User: The target is a DUF1311 domain-containing protein from Photobacterium, possibly a single domain of it.

Target sequence: MSKLLTNVTLATAFLVPVFFSYANAAEPAGNSIVVQSCVENQNLDEQGLIHCYQQAEMTAKDQVFNLSGQGEHYKTSINKRCQQLEVQLKSNTTLIKSEKAAKIAACYANGWSNARDEVLNEKY

Starting minibinder, 66 residues: VPDNVDTLSAEELKALVAQTFFEIFETKQALERDPGNAEEYERRIAELSAENNVYIRAYYRAKRAA

Backbone model:
Amino acid sequence: MSKLLTNVTLATAFLVPVFFSYANAAEPAGNSIVVQSCVENQNLDEQGLIHCYQQAEMTAKDQVFNLSGQGEHYKTSINKRCQQLEVQLKSNTTLIKSEKAAKIAACYANGWSNARDEVLNEKY
Amino acid sequence: VPDNVDTLSAEELKALVAQTFFEIFETKQALERDPGNAEEYERRIAELSAENNVYIRAYYRAKRAA
Repeated sequence: MSKLLTNVTLATAFLVPVFFSYANAAEPAGNSIVVQSCVENQNLDEQGLIHCYQQAEMTAKDQVFNLSGQGEHYKTSINKRCQQLEVQLKSNTTLIKSEKAAKIAACYANGWSNARDEVLNEKY
Repeated sequence: VPDNVDTLSAEELKALVAQTFFEIFETKQALERDPGNAEEYERRIAELSAENNVYIRAYYRAKRAA
């Protein structure tokens, strides 16, 4: 557990905030609560964050398939949306590969986490 | 799983969502390292997932009430 190597450099996210703030303002404040847990974890470096997103995706997908008969429907819509993002990122020349990987991982994490939250709300 | 989740604040519930999610993460890693005990780890993951879902639902109820 001590291998998380909490780097204070995670606090420097605000040193590049102007450009990414505009991107965030253009999208709804729509990270699911679980994906927010990844973003807010100060012990994660960039690869740890990508791994956290992947775990959020996998966990939520398992939950959706266990709770609902609509798992394949969600899979189709999430894959379509996130694959469109992947295509858009291939032509992007300002982001490095790791930043693109993080955005793609976040897309799947939010997609499945939002699907899980929808399924949970249908039961209440 | 506390009987009184609806008495918890949204902030407390968010912390419990994070805690149970990361426990699932750690348990999945333990399963990878020790697949001979897969049934026990999978049972624990299922228990944590159910608990995580309780806290997520309660969080959104608390946010709506605020």

Where do the two meet?

Model: The binder's second and third helices lie against a mostly helical site. On the second helix, Phe21, Phe22 and Phe25 cover a patch around target Cys52, while Lys14 and Val17 reach target Ile33. On the third, Asn53, Ile56 and Arg57 gather around target Leu120. Nothing here is measured in a lab: the structures are computed, and each effect is judged from the predicted interface.

User: With the starting design as the baseline, what does R57Y do?

Model: Predicted affinity is lower. Binder Arg57 rests against target Leu120 and Tyr124. An aromatic ring might seem a natural partner for them, but the variant has no reliable pose, so contacts cannot explain the drop. Arginine stays.

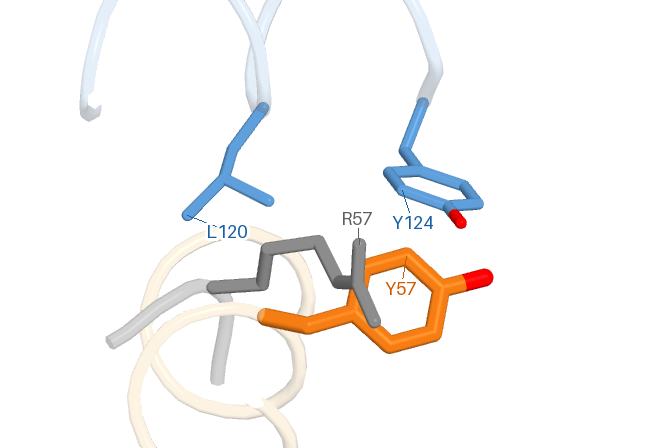
R57Y beside target Leu120 and Tyr124, with the old side chain gray, the new one orange and target residues blue. Dashes in these pictures mark polar contacts in a single prediction; the text goes by what most predictions agree on, which may be fewer bonds.

User: What about R57E?

Model: This is predicted to impair binding severely, and it is discarded. Glutamate shortens the side chain that lies against target Leu120 and Tyr124 and reverses its charge. Either change could matter, though the complex is too uncertain to show new contacts.

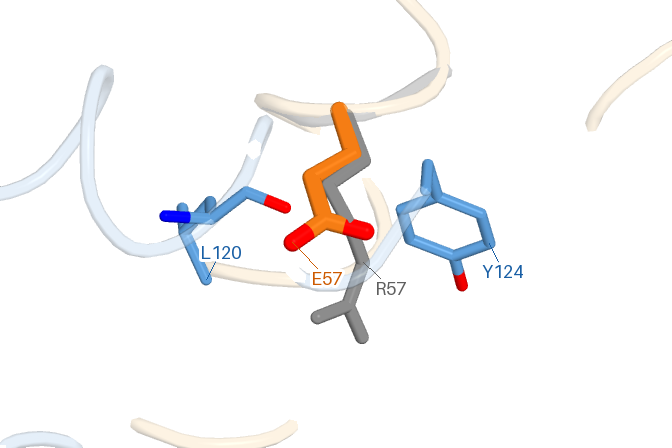
R57E laid onto the earlier pose, near target Leu120 and Tyr124.

User: How do K28M and Y59F fare together?

Model: Predicted affinity is about the same. On the second helix, binder Lys28 gives up a salt bridge to target Asp62, and methionine instead touches target Gln55 and Met58. On the third, binder residue 59 meets target Ile33 with or without its hydroxyl. New packing may offset the lost charge pair, but neither mutation is kept.

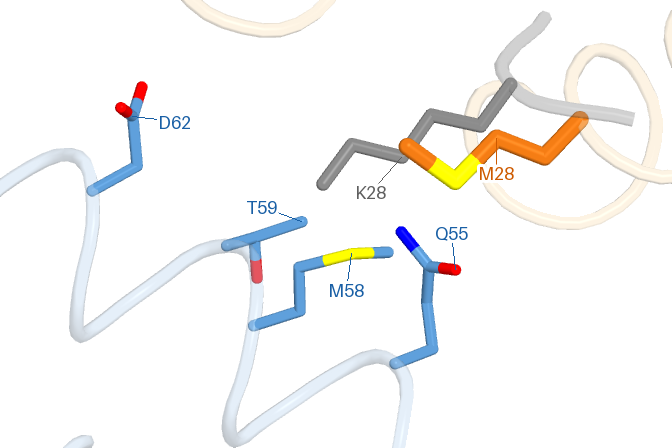
K28M with target Gln55, Met58, Thr59 and Asp62.

User: What happens with I56E?

Model: Predicted affinity is much lower, so isoleucine remains. Binder Ile56 nestles against target Arg116 and Leu120, whereas the variant cannot be placed with confidence. Although glutamate could in principle pair with arginine, this spot probably depends on nonpolar contact with the leucine and the arginine's carbon chain.

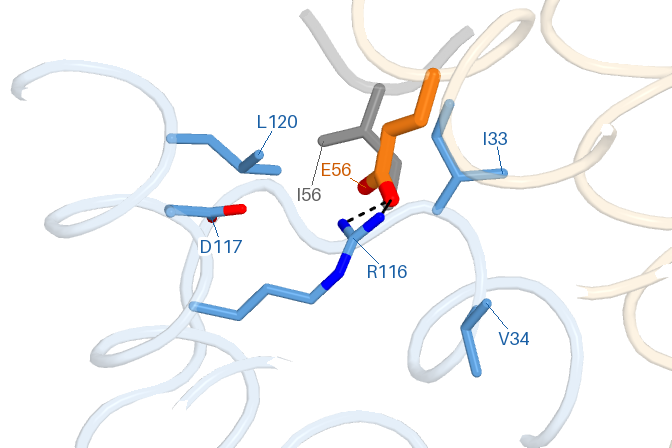
I56E among target Ile33, Val34, Arg116, Asp117 and Leu120.

User: And V17L, on the second helix?

Model: It is predicted to impair binding greatly and is dropped. Binder Val17 touches target Ile33, and no dependable pose emerges with leucine. Both are hydrophobic, so leucine's extra length or different branching may fit poorly here.

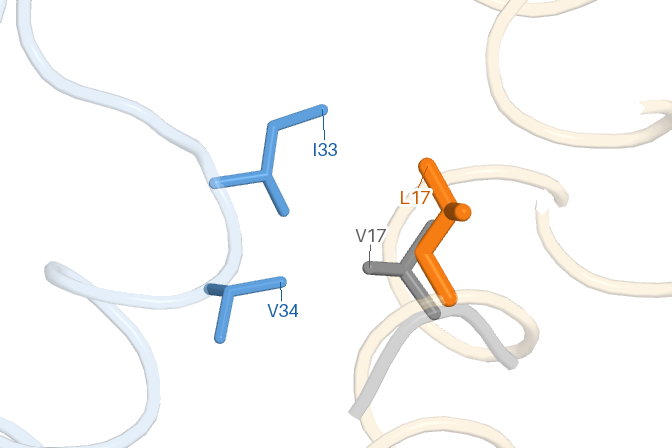
V17L next to target Ile33 and Val34.

User: What does R57H give?

Model: Lower predicted affinity, leaving the baseline unchanged. Histidine keeps the contact with target Tyr124 but loses the one with Leu120. That suggests the reach of the binder's arginine is useful.

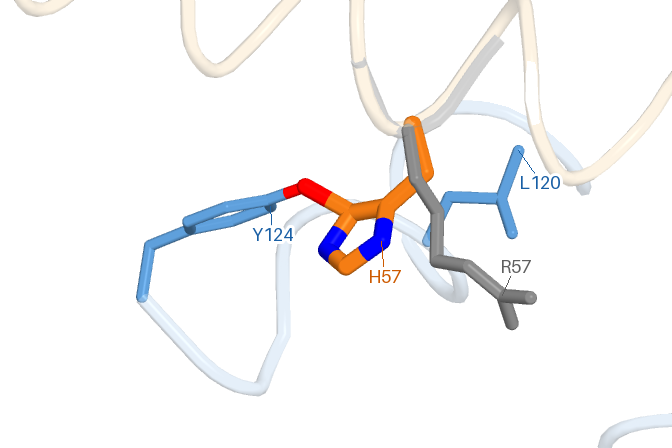
R57H near target Leu120 and Tyr124, with the old binder laid onto the new pose.

User: How about N53Y with I56Q?

Model: The pair has far lower predicted affinity and is set aside. In the baseline, binder Asn53 hydrogen-bonds to target Gln63 and touches Leu120, while binder Ile56 lies against target Arg116 and Leu120. The variant's placement is uncertain. Added bulk at 53, added polarity at 56 or both could be responsible.

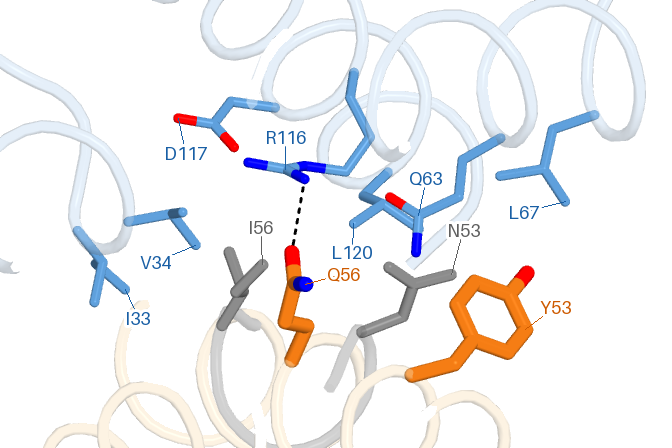
N53Y and I56Q with target residues including Gln63, Leu67, Arg116 and Leu120.

User: What does F22Y do?

Model: It is predicted to improve binding. Binder Phe22 sits against target Ser37, Asn41 and Cys52. Tyrosine preserves the Cys52 contact and adds hydrogen bonds to target Asn41 and the backbone of Ser37. Its hydroxyl appears to satisfy polar groups at the edge of the patch while the ring still packs. F22Y enters the baseline.

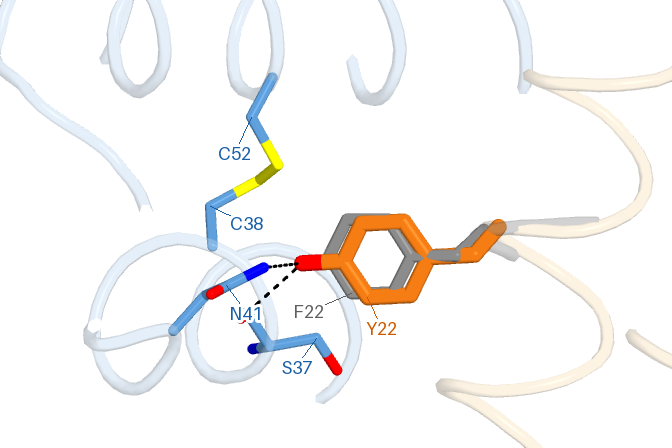
F22Y with target Ser37, Cys38, Asn41 and Cys52.

User: And K14Y on that baseline?

Model: Predicted affinity is essentially unchanged. Binder Lys14 touches target Ile33 and Gln36, hydrogen-bonds to Gln36 and forms a salt bridge with Glu40. Tyrosine lies against target Ile33 and Ser37, with hydrogen bonds to Glu40 and the Ser37 backbone. It looks like an even trade, and the baseline is unaltered.

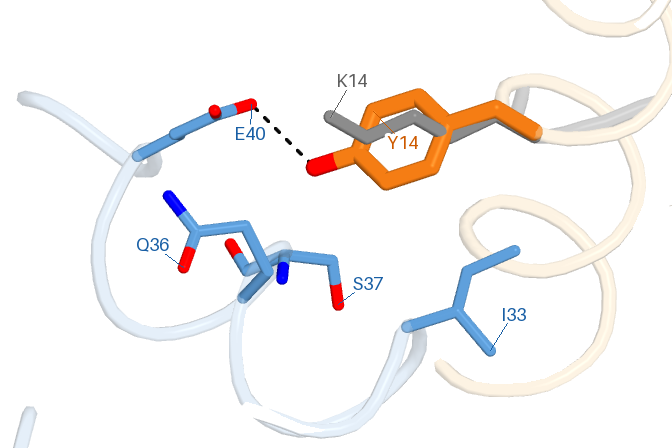
K14Y with target Ile33, Gln36, Ser37 and Glu40.

User: What about K14S together with I56V?

Model: Predicted affinity falls steeply, and neither is adopted. Both side chains get shorter, which could cost binder residue 14 its reach to target Gln36 and Glu40, and binder residue 56 its fit against target Arg116 and Leu120. There is no trustworthy pose, and this variant cannot separate the two effects.

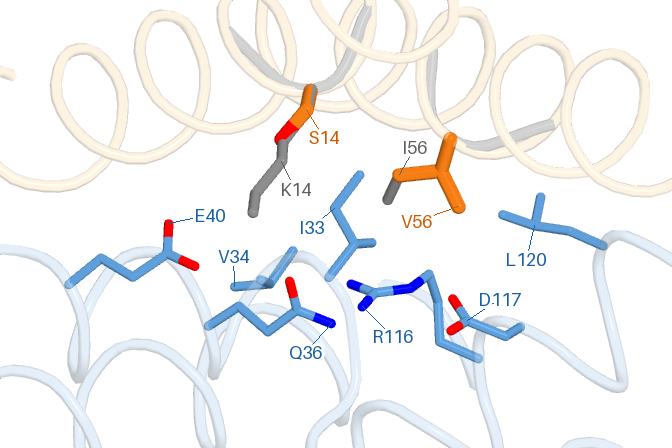
K14S and I56V laid onto the earlier pose, with target residues including Gln36, Glu40, Arg116 and Leu120.

User: What about K14Y together with F25I?

Model: Predicted affinity is higher, and both join the baseline. Binder Tyr14 again replaces lysine's interactions with its own to target Ile33, Ser37 and Glu40. Further along that helix, binder Phe25 touches target His51 and Gln55, while isoleucine touches only Gln55. Since K14Y alone is neutral, F25I seems to make the difference, by itself or in concert with Tyr14. The contacts do not show why the smaller residue helps.

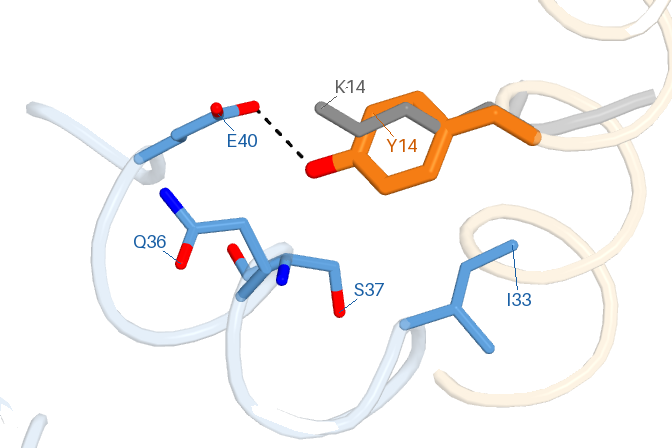
K14Y in the double variant, with target Ile33, Gln36, Ser37 and Glu40.

User: What does I56V do by itself?

Model: It is predicted to impair binding sharply. Valine keeps the contact with target Leu120 but loses Arg116, and the binder shifts on the target. Isoleucine is just one carbon larger, so that carbon apparently helps seat the third helix. Binder Ile56 is retained.

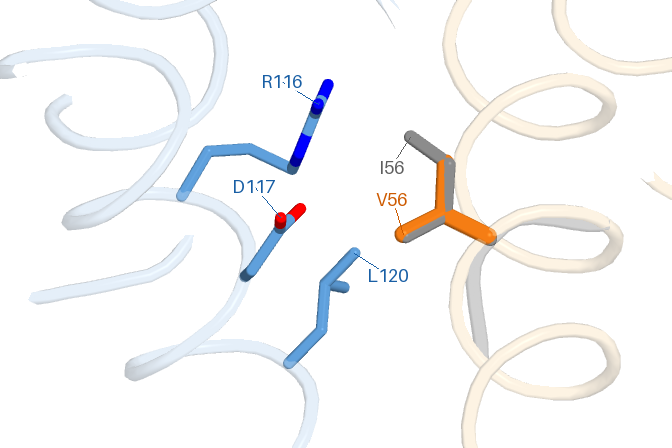
I56V near target Arg116, Asp117 and Leu120, with the old binder laid onto the new pose.

User: And Y60W, further along the third helix?

Model: This variant has higher predicted affinity and becomes the baseline. Binder Tyr60 lies against target Asp117 and Asn121 and hydrogen-bonds to Asp117. Tryptophan keeps both neighbours but gives up the hydrogen bond. Its broader ring may cover this surface well enough to outweigh that loss.

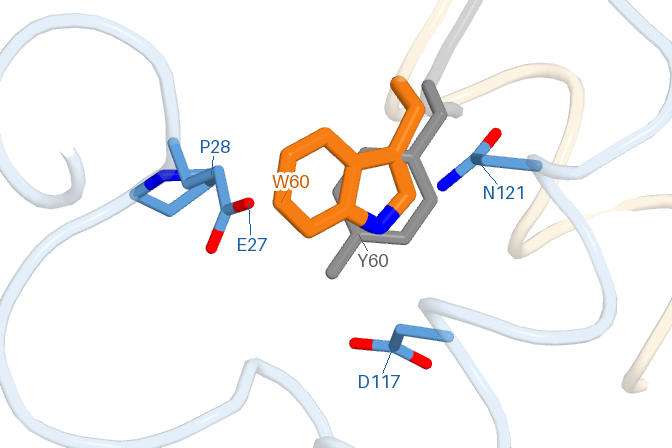
Y60W with target Glu27, Pro28, Asp117 and Asn121.

User: How does S49Q fare?

Model: Predicted affinity is far lower, so serine stays. Ser49, on the binder's third helix, hydrogen-bonds to target Gln63, whereas glutamine only grazes target Thr59 and Gln63. Binder Asn52 also loses its hydrogen bond to Gln63, and binder Asn53 its packing there. The longer side chain seems to disturb a polar cluster, and a new contact between binder Tyr22 and target Ser37 does not make up for it.

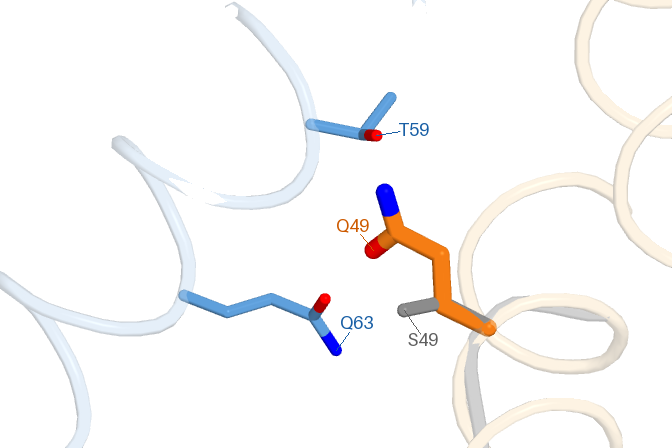
S49Q near target Thr59 and Gln63, with the old binder laid onto the new pose.

User: What if Y22F accompanies S49Q?

Model: Together they are predicted to impair binding, and neither is kept. Binder Phe22 touches target Ser37, Asn41 and Cys52 but lacks tyrosine's hydrogen bonds. Binder Gln49 again skims target Thr59 and Gln63, with the same losses at binder Asn52 and Asn53. The drop is smaller than for S49Q alone, which the contacts do not explain.

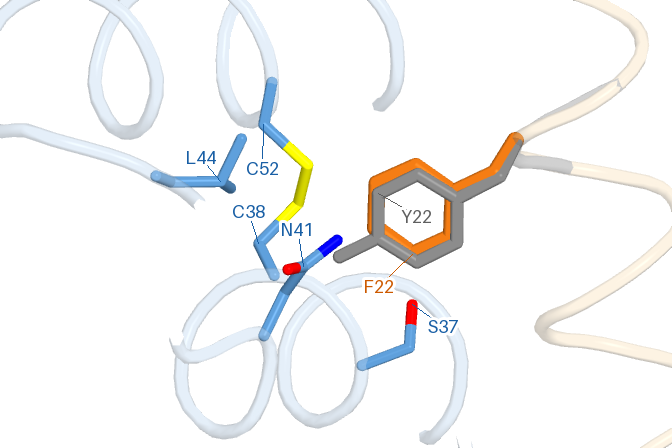
Y22F in the double variant near target Ser37, Asn41 and Cys52, with the old binder laid onto the new pose.

User: And Y22F alone?

Model: Much lower predicted affinity results. The ring still meets target Ser37, Asn41 and Cys52, but the hydrogen bonds disappear, and binder Asn53 no longer packs against target Gln63. This supports a role for the hydroxyl, so binder Tyr22 stays. Y22F and S49Q each cost more alone than together, a reminder that these predictions do not simply add.

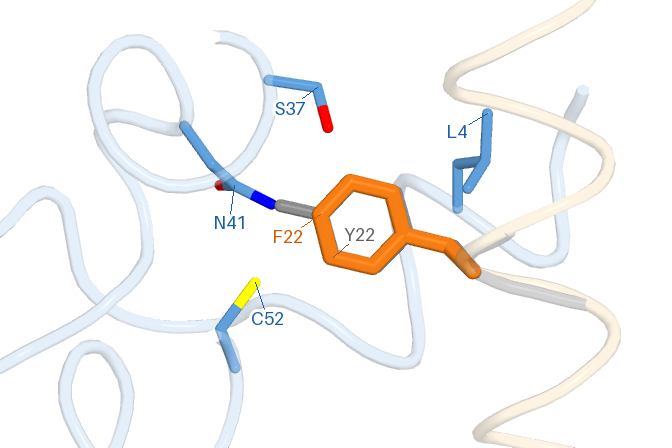
Y22F near target Leu4, Ser37, Asn41 and Cys52, with the old binder laid onto the new pose.

User: What do N52L and R57K do as a pair?

Model: They lower predicted affinity, and the baseline holds. Binder Asn52 hydrogen-bonds to target Gln63, while leucine merely brushes target Thr59, Gln63 and Arg116. Binder Arg57, which in this baseline hydrogen-bonds to the backbone of target Leu120, becomes a lysine that only rests against that residue. Binder Ser49 now bonds to Gln63 through its backbone instead of its side chain, and binder Asn53 loses its packing there. Either mutation could account for the decline.

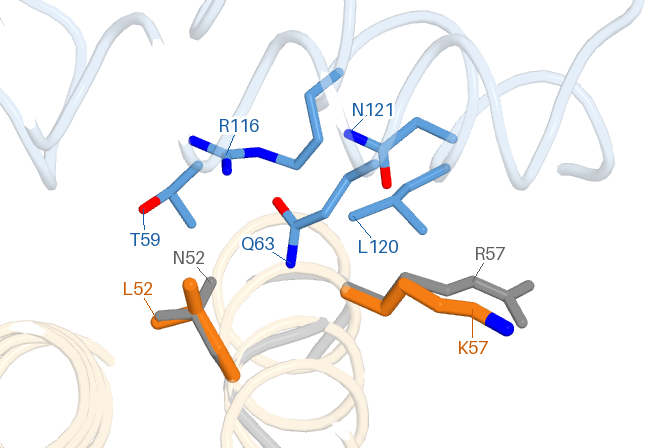
N52L and R57K near target Thr59, Gln63, Arg116 and Leu120, with the old binder laid onto the new pose.

User: How about S49H?

Model: It is predicted to impair binding heavily and is not adopted. Histidine lies against target Thr59 and Gln63 but loses serine's hydrogen bond to Gln63. Binder Asn52's bond and Asn53's packing to that residue go too, as does binder Tyr14's packing against target Ser37. As with glutamine, a larger residue probably crowds the polar cluster.

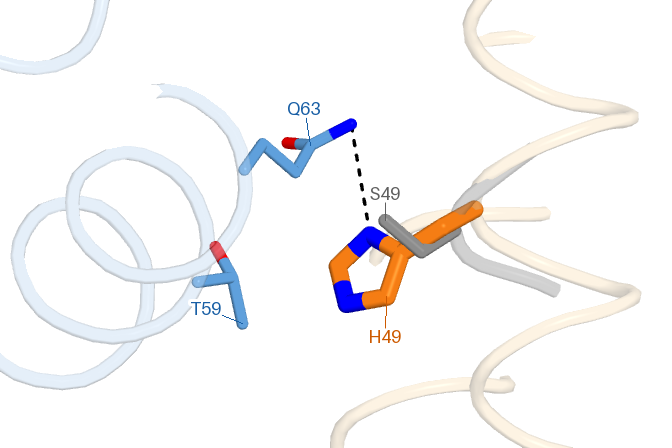
S49H with target Thr59 and Gln63.

User: Which design is best overall?

Model: The one carrying K14Y, F22Y, F25I and Y60W. Its predicted affinity is much higher than the starting design's, and its interface is modelled with confidence.

Final sequence: VPDNVDTLSAEELYALVAQTFYEIIETKQALERDPGNAEEYERRIAELSAENNVYIRAYWRAKRAA

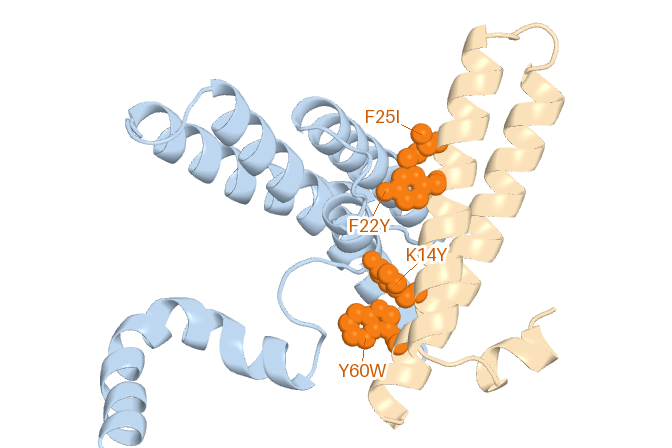
The final complex, with the target pale blue, the binder pale orange and side chains that differ from the start as orange spheres.

User: What does this target want from a binder?

Model: On the binder's second helix, the predictions favor packing edged with hydrogen bonds. Tyrosine at 22 is the clearest case, with its ring on target Cys52 and its hydroxyl reaching Ser37 and Asn41. Binder Phe21 spans target Val34, Cys38, Cys52, Gln55 and Ala56, though no variant tests it. Valine is preferred to leucine at 17, beside target Ile33, and binder Tyr14 and Ile25 are favored as a pair.

On the third helix, they favor small polar side chains, Ser49, Asn52 and Asn53, around target Gln63, although only position 49 is varied alone. They also favor isoleucine at 56 against target Arg116 and Leu120, arginine at 57 reaching Leu120, and tryptophan at 60 over target Asp117 and Asn121. Binder positions 28 and 59 appear more tolerant.

The changes to avoid, by these predictions, are adding bulk at binder 17 or 49, shortening or charging 56, replacing the arginine at 57, and removing the hydroxyl at 22.